# Nanobody design against a Bacillales MarR family regulator

The target was a MarR family DNA-binding transcriptional regulator from Bacillales.

Target sequence: MHDTRDEAIGLFTSNTVKNIIRYLSVNIKNYDITPEQWTVLKRLSENDGINQKELANKAEKDQPTVTRILDILERKELVIKKKNEEDRRSFILFITDKGTALKEELTPVIEALWEENILAGISEEELEVYRKVLVKMNENLEKC

Starting nanobody, numbered sequentially: EVQLVESGGGLVQAGGSLRLSCVASGITLGNGPHAWYRQPPGNERDWVATIAGGRAGYADSVKGRFTVSRDNAKNTLYLQMNSLEPEDTATYYCWDPKNKIWGQGTLVTVSS

All structures and outcomes here came from computational prediction, and none was measured in an experiment.

## CDR2 and the target's Pro108 to Glu116 stretch

Trial 1 made p.Arg55Lys in the binder's CDR2, where arginine lay against target Glu111 and Ala112 and formed salt bridges with Glu111 and Glu115. Predicted affinity rose, and the variant became the incumbent. Lysine kept the Glu115 bridge, lost the other, and rested along Pro108, Glu111, Ala112 and Glu115. Its slimmer chain may have fitted the helical surface more closely.

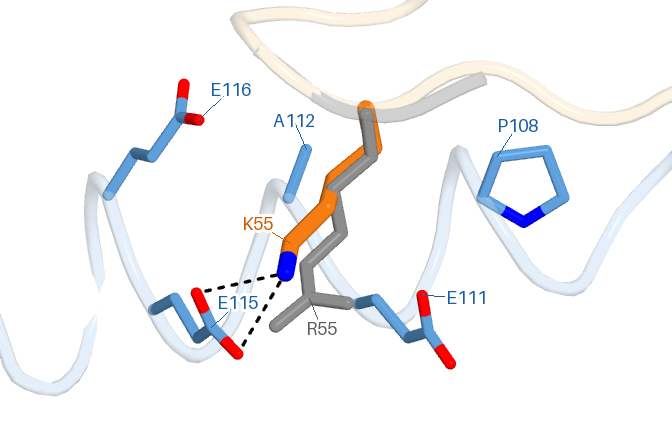
Replacement p.Arg55Lys, with the old side chain gray, the new one orange, and target Pro108, Glu111, Ala112, Glu115 and Glu116 blue. The close-ups each come from a single predicted structure, whose polar contacts are dashed; a bond that most other predictions lack is treated as absent in the text.

Trial 2 combined p.Thr50Arg/p.Gly57Ala in CDR2. Thr50 sat against target Pro108, which Gly57 only grazed. The predicted effect was strongly negative, and the incumbent stayed. No reliable binding arrangement emerged. Either larger side chain could have crowded Pro108.

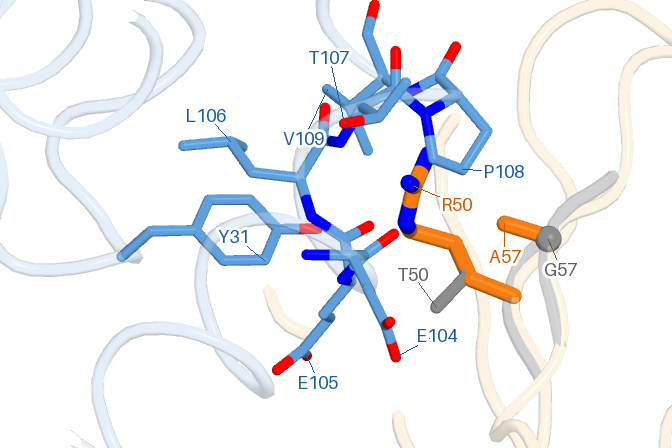
Replacements p.Thr50Arg/p.Gly57Ala beside target Glu105, Pro108 and Val109.

## Small residues in CDR2 and CDR3

Trial 3 introduced p.Gly54Ser/p.Pro97Ala. In CDR2, Gly54 made a backbone hydrogen bond to target Glu116, while in CDR3, Pro97 leaned on target Tyr31. The pair was expected to enhance affinity and was carried forward. Ser54 kept the backbone bond and added a side-chain bond to Glu116. Ala97 retained Tyr31 and bonded through its backbone to target Asn30. Elsewhere on the binder, Trp95 met Tyr31, Lys100 met Asn30, and Lys98 regained its original backbone bond to Asn30. The hydroxyl, a resettled CDR3, or both could have been responsible.

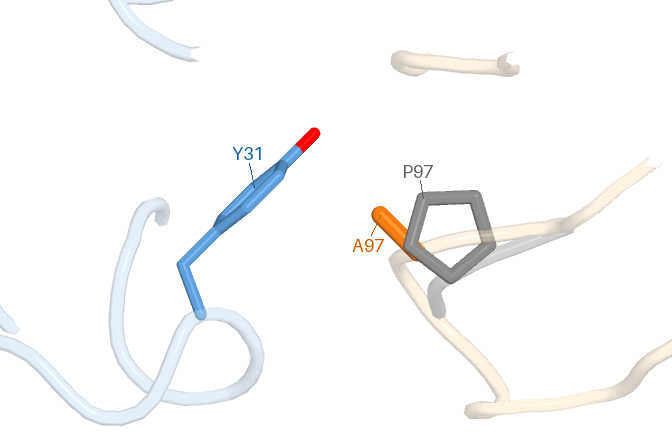
Replacement p.Pro97Ala next to target Tyr31.

Trial 4 tested p.Ala52Asn/p.Ser54Asn in CDR2, where Ala52 rested on target Val109 and Ser54 bonded to Glu116. Predicted affinity fell sharply, so neither replacement was kept. The complex could not be modelled with confidence. A polar amide may have suited the nonpolar Val109 poorly, though disturbing the Glu116 bonds was also possible.

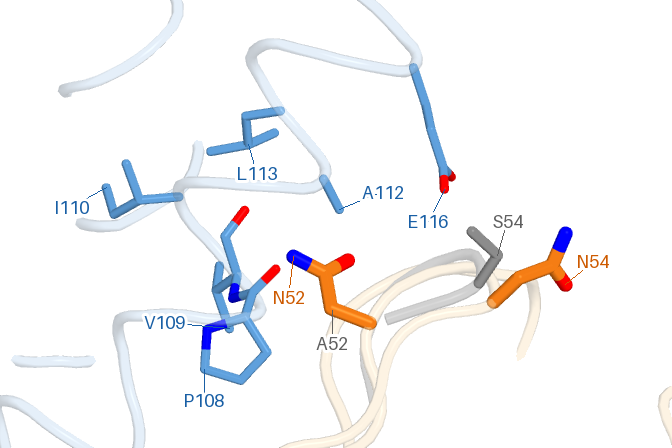
Replacements p.Ala52Asn/p.Ser54Asn near target Val109, Ala112 and Glu116.

## Binder position 55 and target Glu115

Trial 5 made p.Lys55Tyr, exchanging the lysine that spanned target Pro108 to Glu115 and paired with the latter's charge. Predicted affinity was essentially unchanged, and lysine remained. Tyrosine covered the same residues plus Glu116 without a salt bridge, suggesting that surface coverage could substitute for charge pairing.

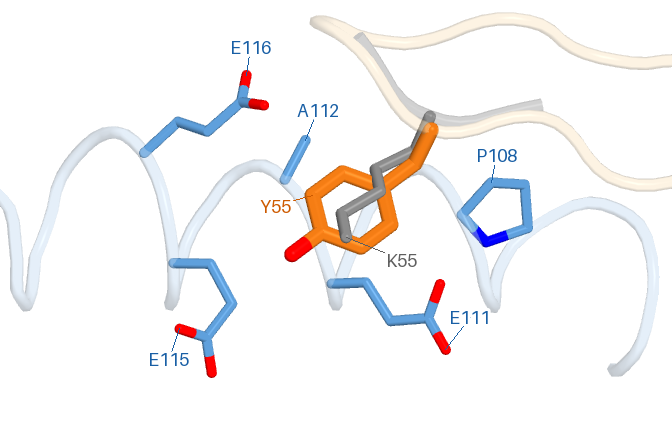
Replacement p.Lys55Tyr among target Pro108, Glu111, Ala112, Glu115 and Glu116.

Trial 6 applied p.Lys55Arg to that same lysine, with its bridge to target Glu115. The reversion was expected to hurt and was dropped. Arginine bridged both Glu111 and Glu115 and touched Pro108, but lost Ala112. In line with trials 1 and 5, close fit seemed to matter more than extra ion pairing.

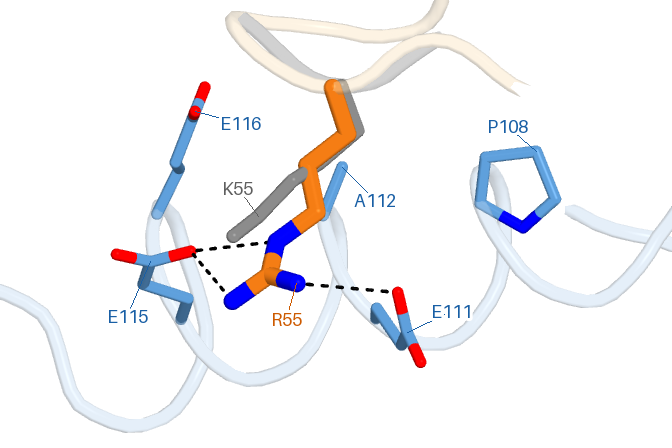
Replacement p.Lys55Arg facing target Glu111, Ala112 and Glu115.

## Loop contacts around target Val109 and Asn30

Trial 7 paired p.Ala52Pro/p.Asn99Leu. Ala52 contacted target Val109, and Asn99 in CDR3 only brushed target Asn30. The pair was expected to reduce affinity greatly and was discarded. The binder's placement became uncertain. Proline may have distorted the CDR2 backbone, but leucine's part could not be separated.

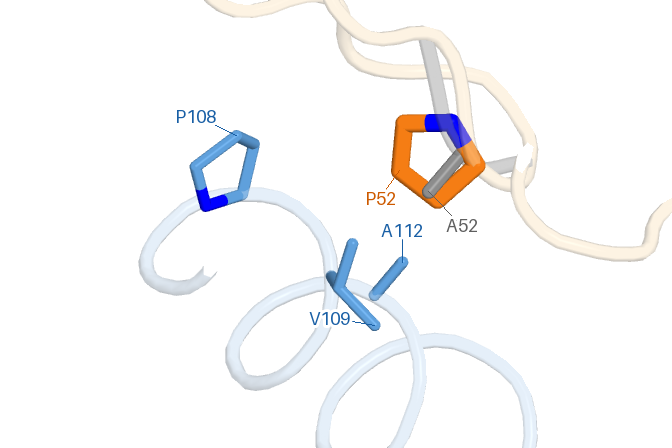
Replacement p.Ala52Pro beside target Pro108, Val109 and Ala112.

Trial 8 brought together p.Lys55Arg/p.Ala56Val/p.Ala97Leu. Lys55 bridged to target Glu115, its neighbour Ala56 skimmed Pro108, and Ala97 engaged Asn30 and Tyr31. The predicted effect was heavily negative, leaving the incumbent in place. No dependable complex was obtained. Arginine alone had done less harm, so added bulk at position 56 or 97 probably contributed.

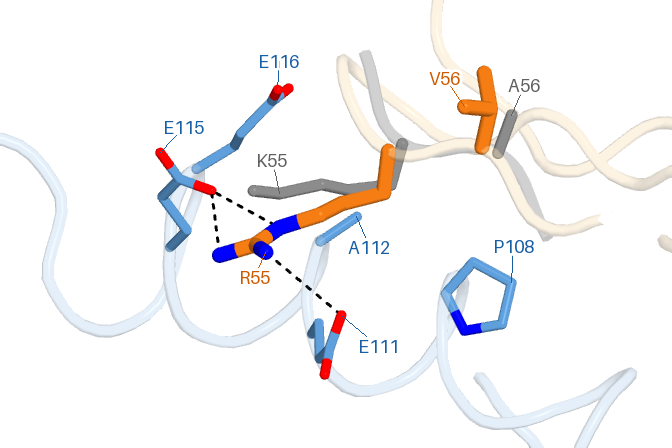
Replacements p.Lys55Arg/p.Ala56Val near target Pro108, Glu111 and Glu115.

Trial 9 changed only the alanine against target Val109, through p.Ala52Gln. Predicted affinity dropped steeply, and alanine was retained. The model again found no trustworthy placement. This isolated replacement showed that a change at position 52 could be enough to disrupt the predicted interface, probably because a long polar chain did not fit where a methyl group had.

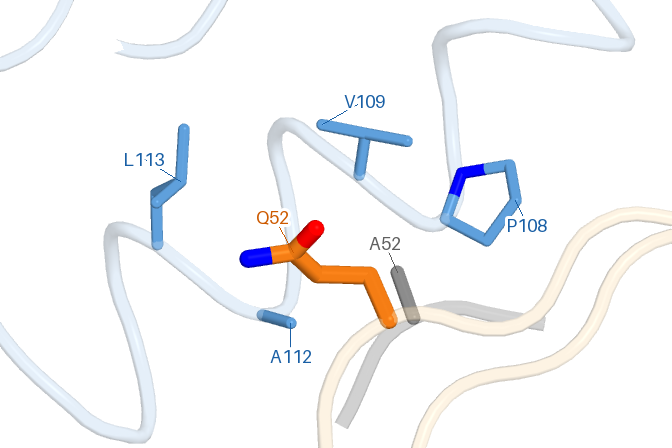
Replacement p.Ala52Gln near target Pro108, Val109, Ala112 and Leu113.

Trial 10 reversed a CDR3 charge with p.Lys100Asp, at a residue lying against target Asn30. This was expected to help, and it produced a new incumbent. Aspartate maintained the Asn30 contact, and binder Trp95 now reached Asn30 too. The shorter side chain may have let the loop settle, but no new salt bridge or hydrogen bond explained the gain.

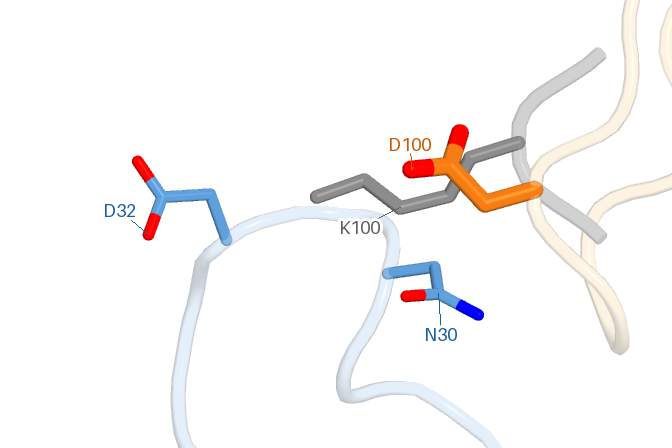
Replacement p.Lys100Asp near target Asn30 and Asp32.

## The surface from target Glu104 to Val109, and CDR3

Trial 11 comprised p.Thr50Asn/p.Ala56Thr/p.Lys98Pro. Thr50 rested on target Pro108, Ala56 lay at the fringe of that residue, and Lys98 bonded through its backbone to target Asn30. Predicted affinity rose, and all three replacements entered the incumbent. Asn50 formed a hydrogen bond to the backbone of target Glu105, Thr56 stayed marginal, and Pro98 preserved the Asn30 bond. The new bond was a plausible cause, as was a stiffer CDR3, but neither was isolated.

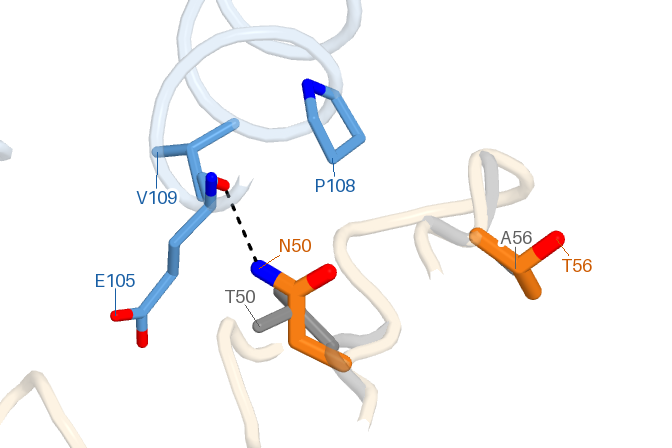
Replacements p.Thr50Asn/p.Ala56Thr beside target Glu105, Pro108 and Val109.

Trial 12 tried p.Asn50Gly/p.Thr56Leu/p.Asp100Trp. Asn50 held the target's Glu105 backbone, Thr56 grazed Pro108, and Asp100 touched Asn30. The set was expected to hurt badly and was not adopted. Gly50 had no persistent contact, while the larger Leu56 and Trp100 found no new partners. Losing the hydrogen bond without compensation was one likely factor.

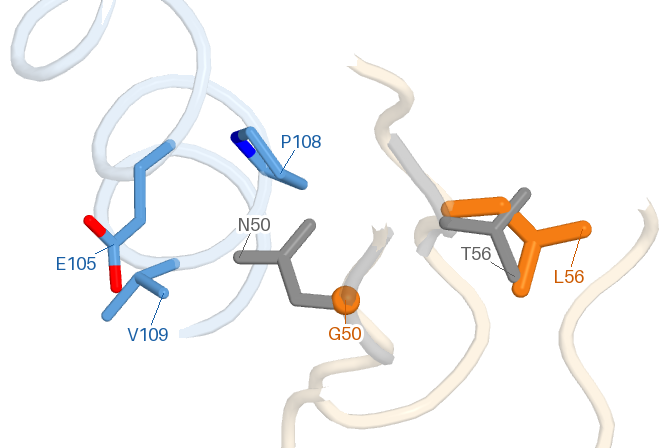
Replacements p.Asn50Gly/p.Thr56Leu near target Glu105, Pro108 and Val109.

Trial 13 made p.Ala52Thr/p.Gly53Phe/p.Asp100Glu. Ala52 met target Val109, the adjacent Gly53 lightly touched Ala112 and Glu116, and Asp100 lay on Asn30. A large fall in predicted affinity left the incumbent unchanged. The binding geometry was unresolved. All three side chains grew, and a branched residue next to an aromatic ring may have held CDR2 off the helix.

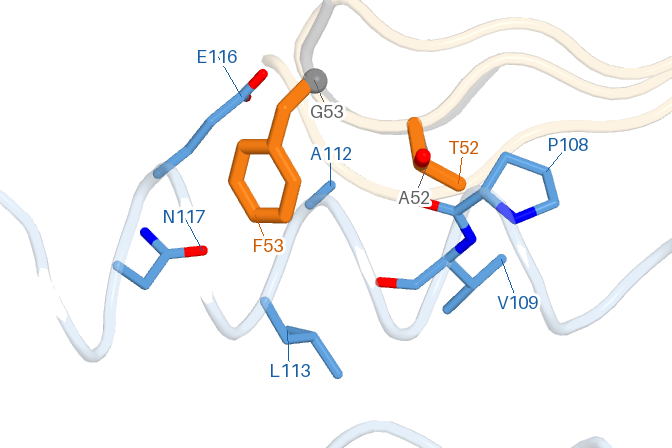
Replacements p.Ala52Thr/p.Gly53Phe near target Val109, Ala112, Leu113 and Glu116.

Trial 14 tested p.Gly57Tyr/p.Tyr58Phe/p.Asp100Asn. Gly57 and Tyr58 in CDR2 had only glancing contact with target Pro108 and Glu104, respectively, and Asp100 touched Asn30. The combination was expected to reduce affinity severely and was set aside. It gave no credible docking arrangement. As in trial 2, Gly57 had acquired a side chain, hinting at limited room, although other replacements accompanied it both times.

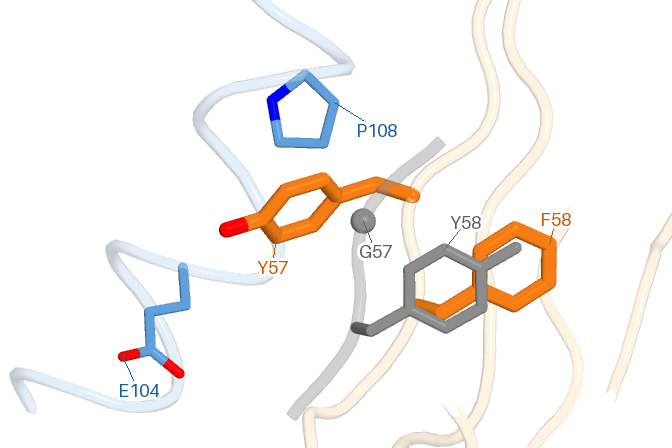
Replacements p.Gly57Tyr/p.Tyr58Phe beside target Glu104 and Pro108.

## CDR1 and CDR2 along the target's Glu105 to Glu116 stretch

Trial 15 moved to CDR1 with p.Pro33Arg, where proline sat against target Val109. The predicted effect was markedly negative, and proline stayed. The binder adopted a different orientation, with Arg33 forming salt bridges to target Glu115 and Glu124. The long charged chain probably fitted poorly at Val109, and its new partners did not compensate.

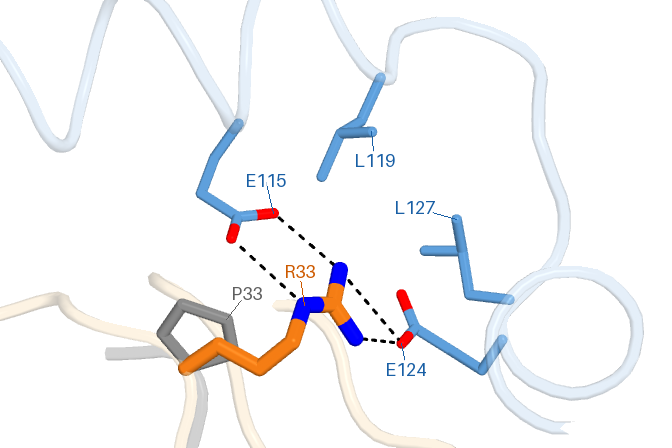
Replacement p.Pro33Arg with target Glu115, Leu119, Glu124 and Leu127.

Trial 16 repeated p.Lys55Tyr on the updated incumbent, whose lysine touched target Pro108, Glu111 and Ala112 and bridged to Glu115. The predicted effect was neutral, so lysine was kept. Tyrosine again spread from Pro108 to Glu116, apparently offsetting the lost bridge with broader contact.

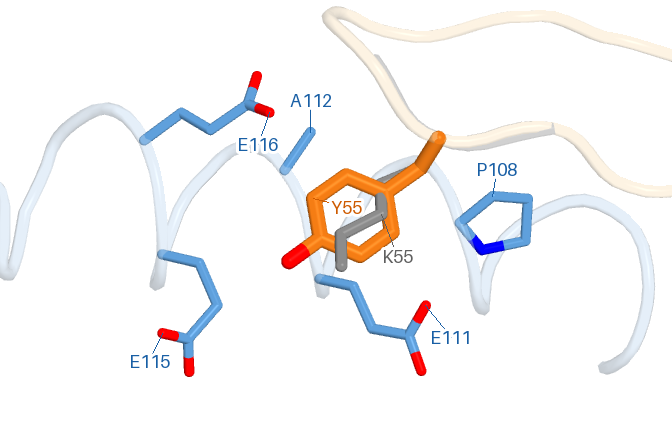
Replacement p.Lys55Tyr against target Pro108, Glu111, Ala112, Glu115 and Glu116.

Trial 17 joined p.Asn50Tyr/p.Ala52Val, altering the residues that bonded to the target's Glu105 backbone and rested on Val109. Predicted affinity fell a long way, and the incumbent stood. The prediction did not settle on a convincing complex. Tyrosine removed the bonding amide and both replacements added bulk, so crowding seemed likely, even with a nonpolar residue at position 52.

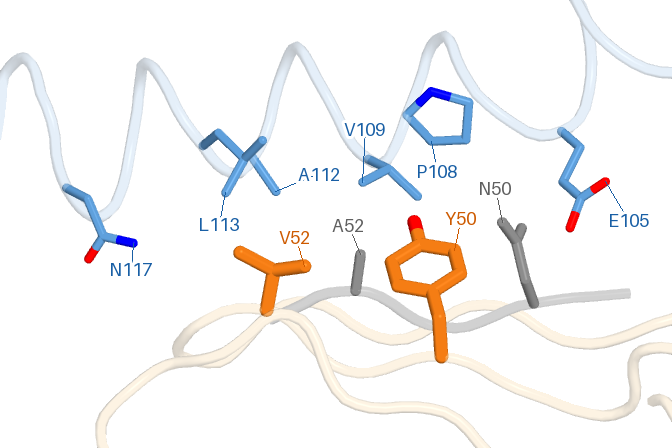
Replacements p.Asn50Tyr/p.Ala52Val near target Glu105, Pro108, Val109 and Ala112.

## The resulting interface

The best design came from trial 11 and carried p.Thr50Asn/p.Gly54Ser/p.Arg55Lys/p.Ala56Thr/p.Pro97Ala/p.Lys98Pro/p.Lys100Asp. Its predicted affinity was far above that of the starting nanobody, and its interface was modelled with confidence.

Final sequence: EVQLVESGGGLVQAGGSLRLSCVASGITLGNGPHAWYRQPPGNERDWVANIAGSKTGYADSVKGRFTVSRDNAKNTLYLQMNSLEPEDTATYYCWDAPNDIWGQGTLVTVSS

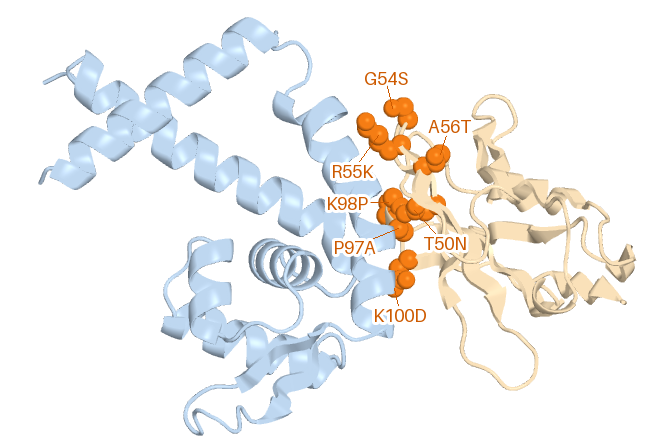
The whole final complex, with the target pale blue, the binder pale orange, and side chains that differ from the start as orange spheres.

## What the target wanted from a binder

The predictions favored compact residues against target Val109, namely binder Pro33 and Ala52. Beside them, they favored a design with short hydrogen-bonding side chains, Asn50 toward the Glu105 backbone and Ser54 toward Glu116, although each arrived with other replacements. At binder position 55, lysine or tyrosine lying across Pro108, Glu111 and Ala112 was preferred to arginine.

At target Asn30 and Tyr31, the favored CDR3 combined Trp95, backbone bonds from Ala97 and Pro98, and aspartate rather than lysine at position 100. The binder's framework residues Tyr37 and Trp47 engaged target Glu105, with Trp47 also covering Glu104. Neither was varied, nor was binder Asp60, which remained close to the like charge of Glu104.

The predictions argued against enlarging Ala52, putting arginine at position 33, or trading close fit for salt bridges on this acidic surface. With less certainty, since the replacements came in groups, they also disfavored bulky residues at binder positions 50, 53 and 97 and any departure from Gly57.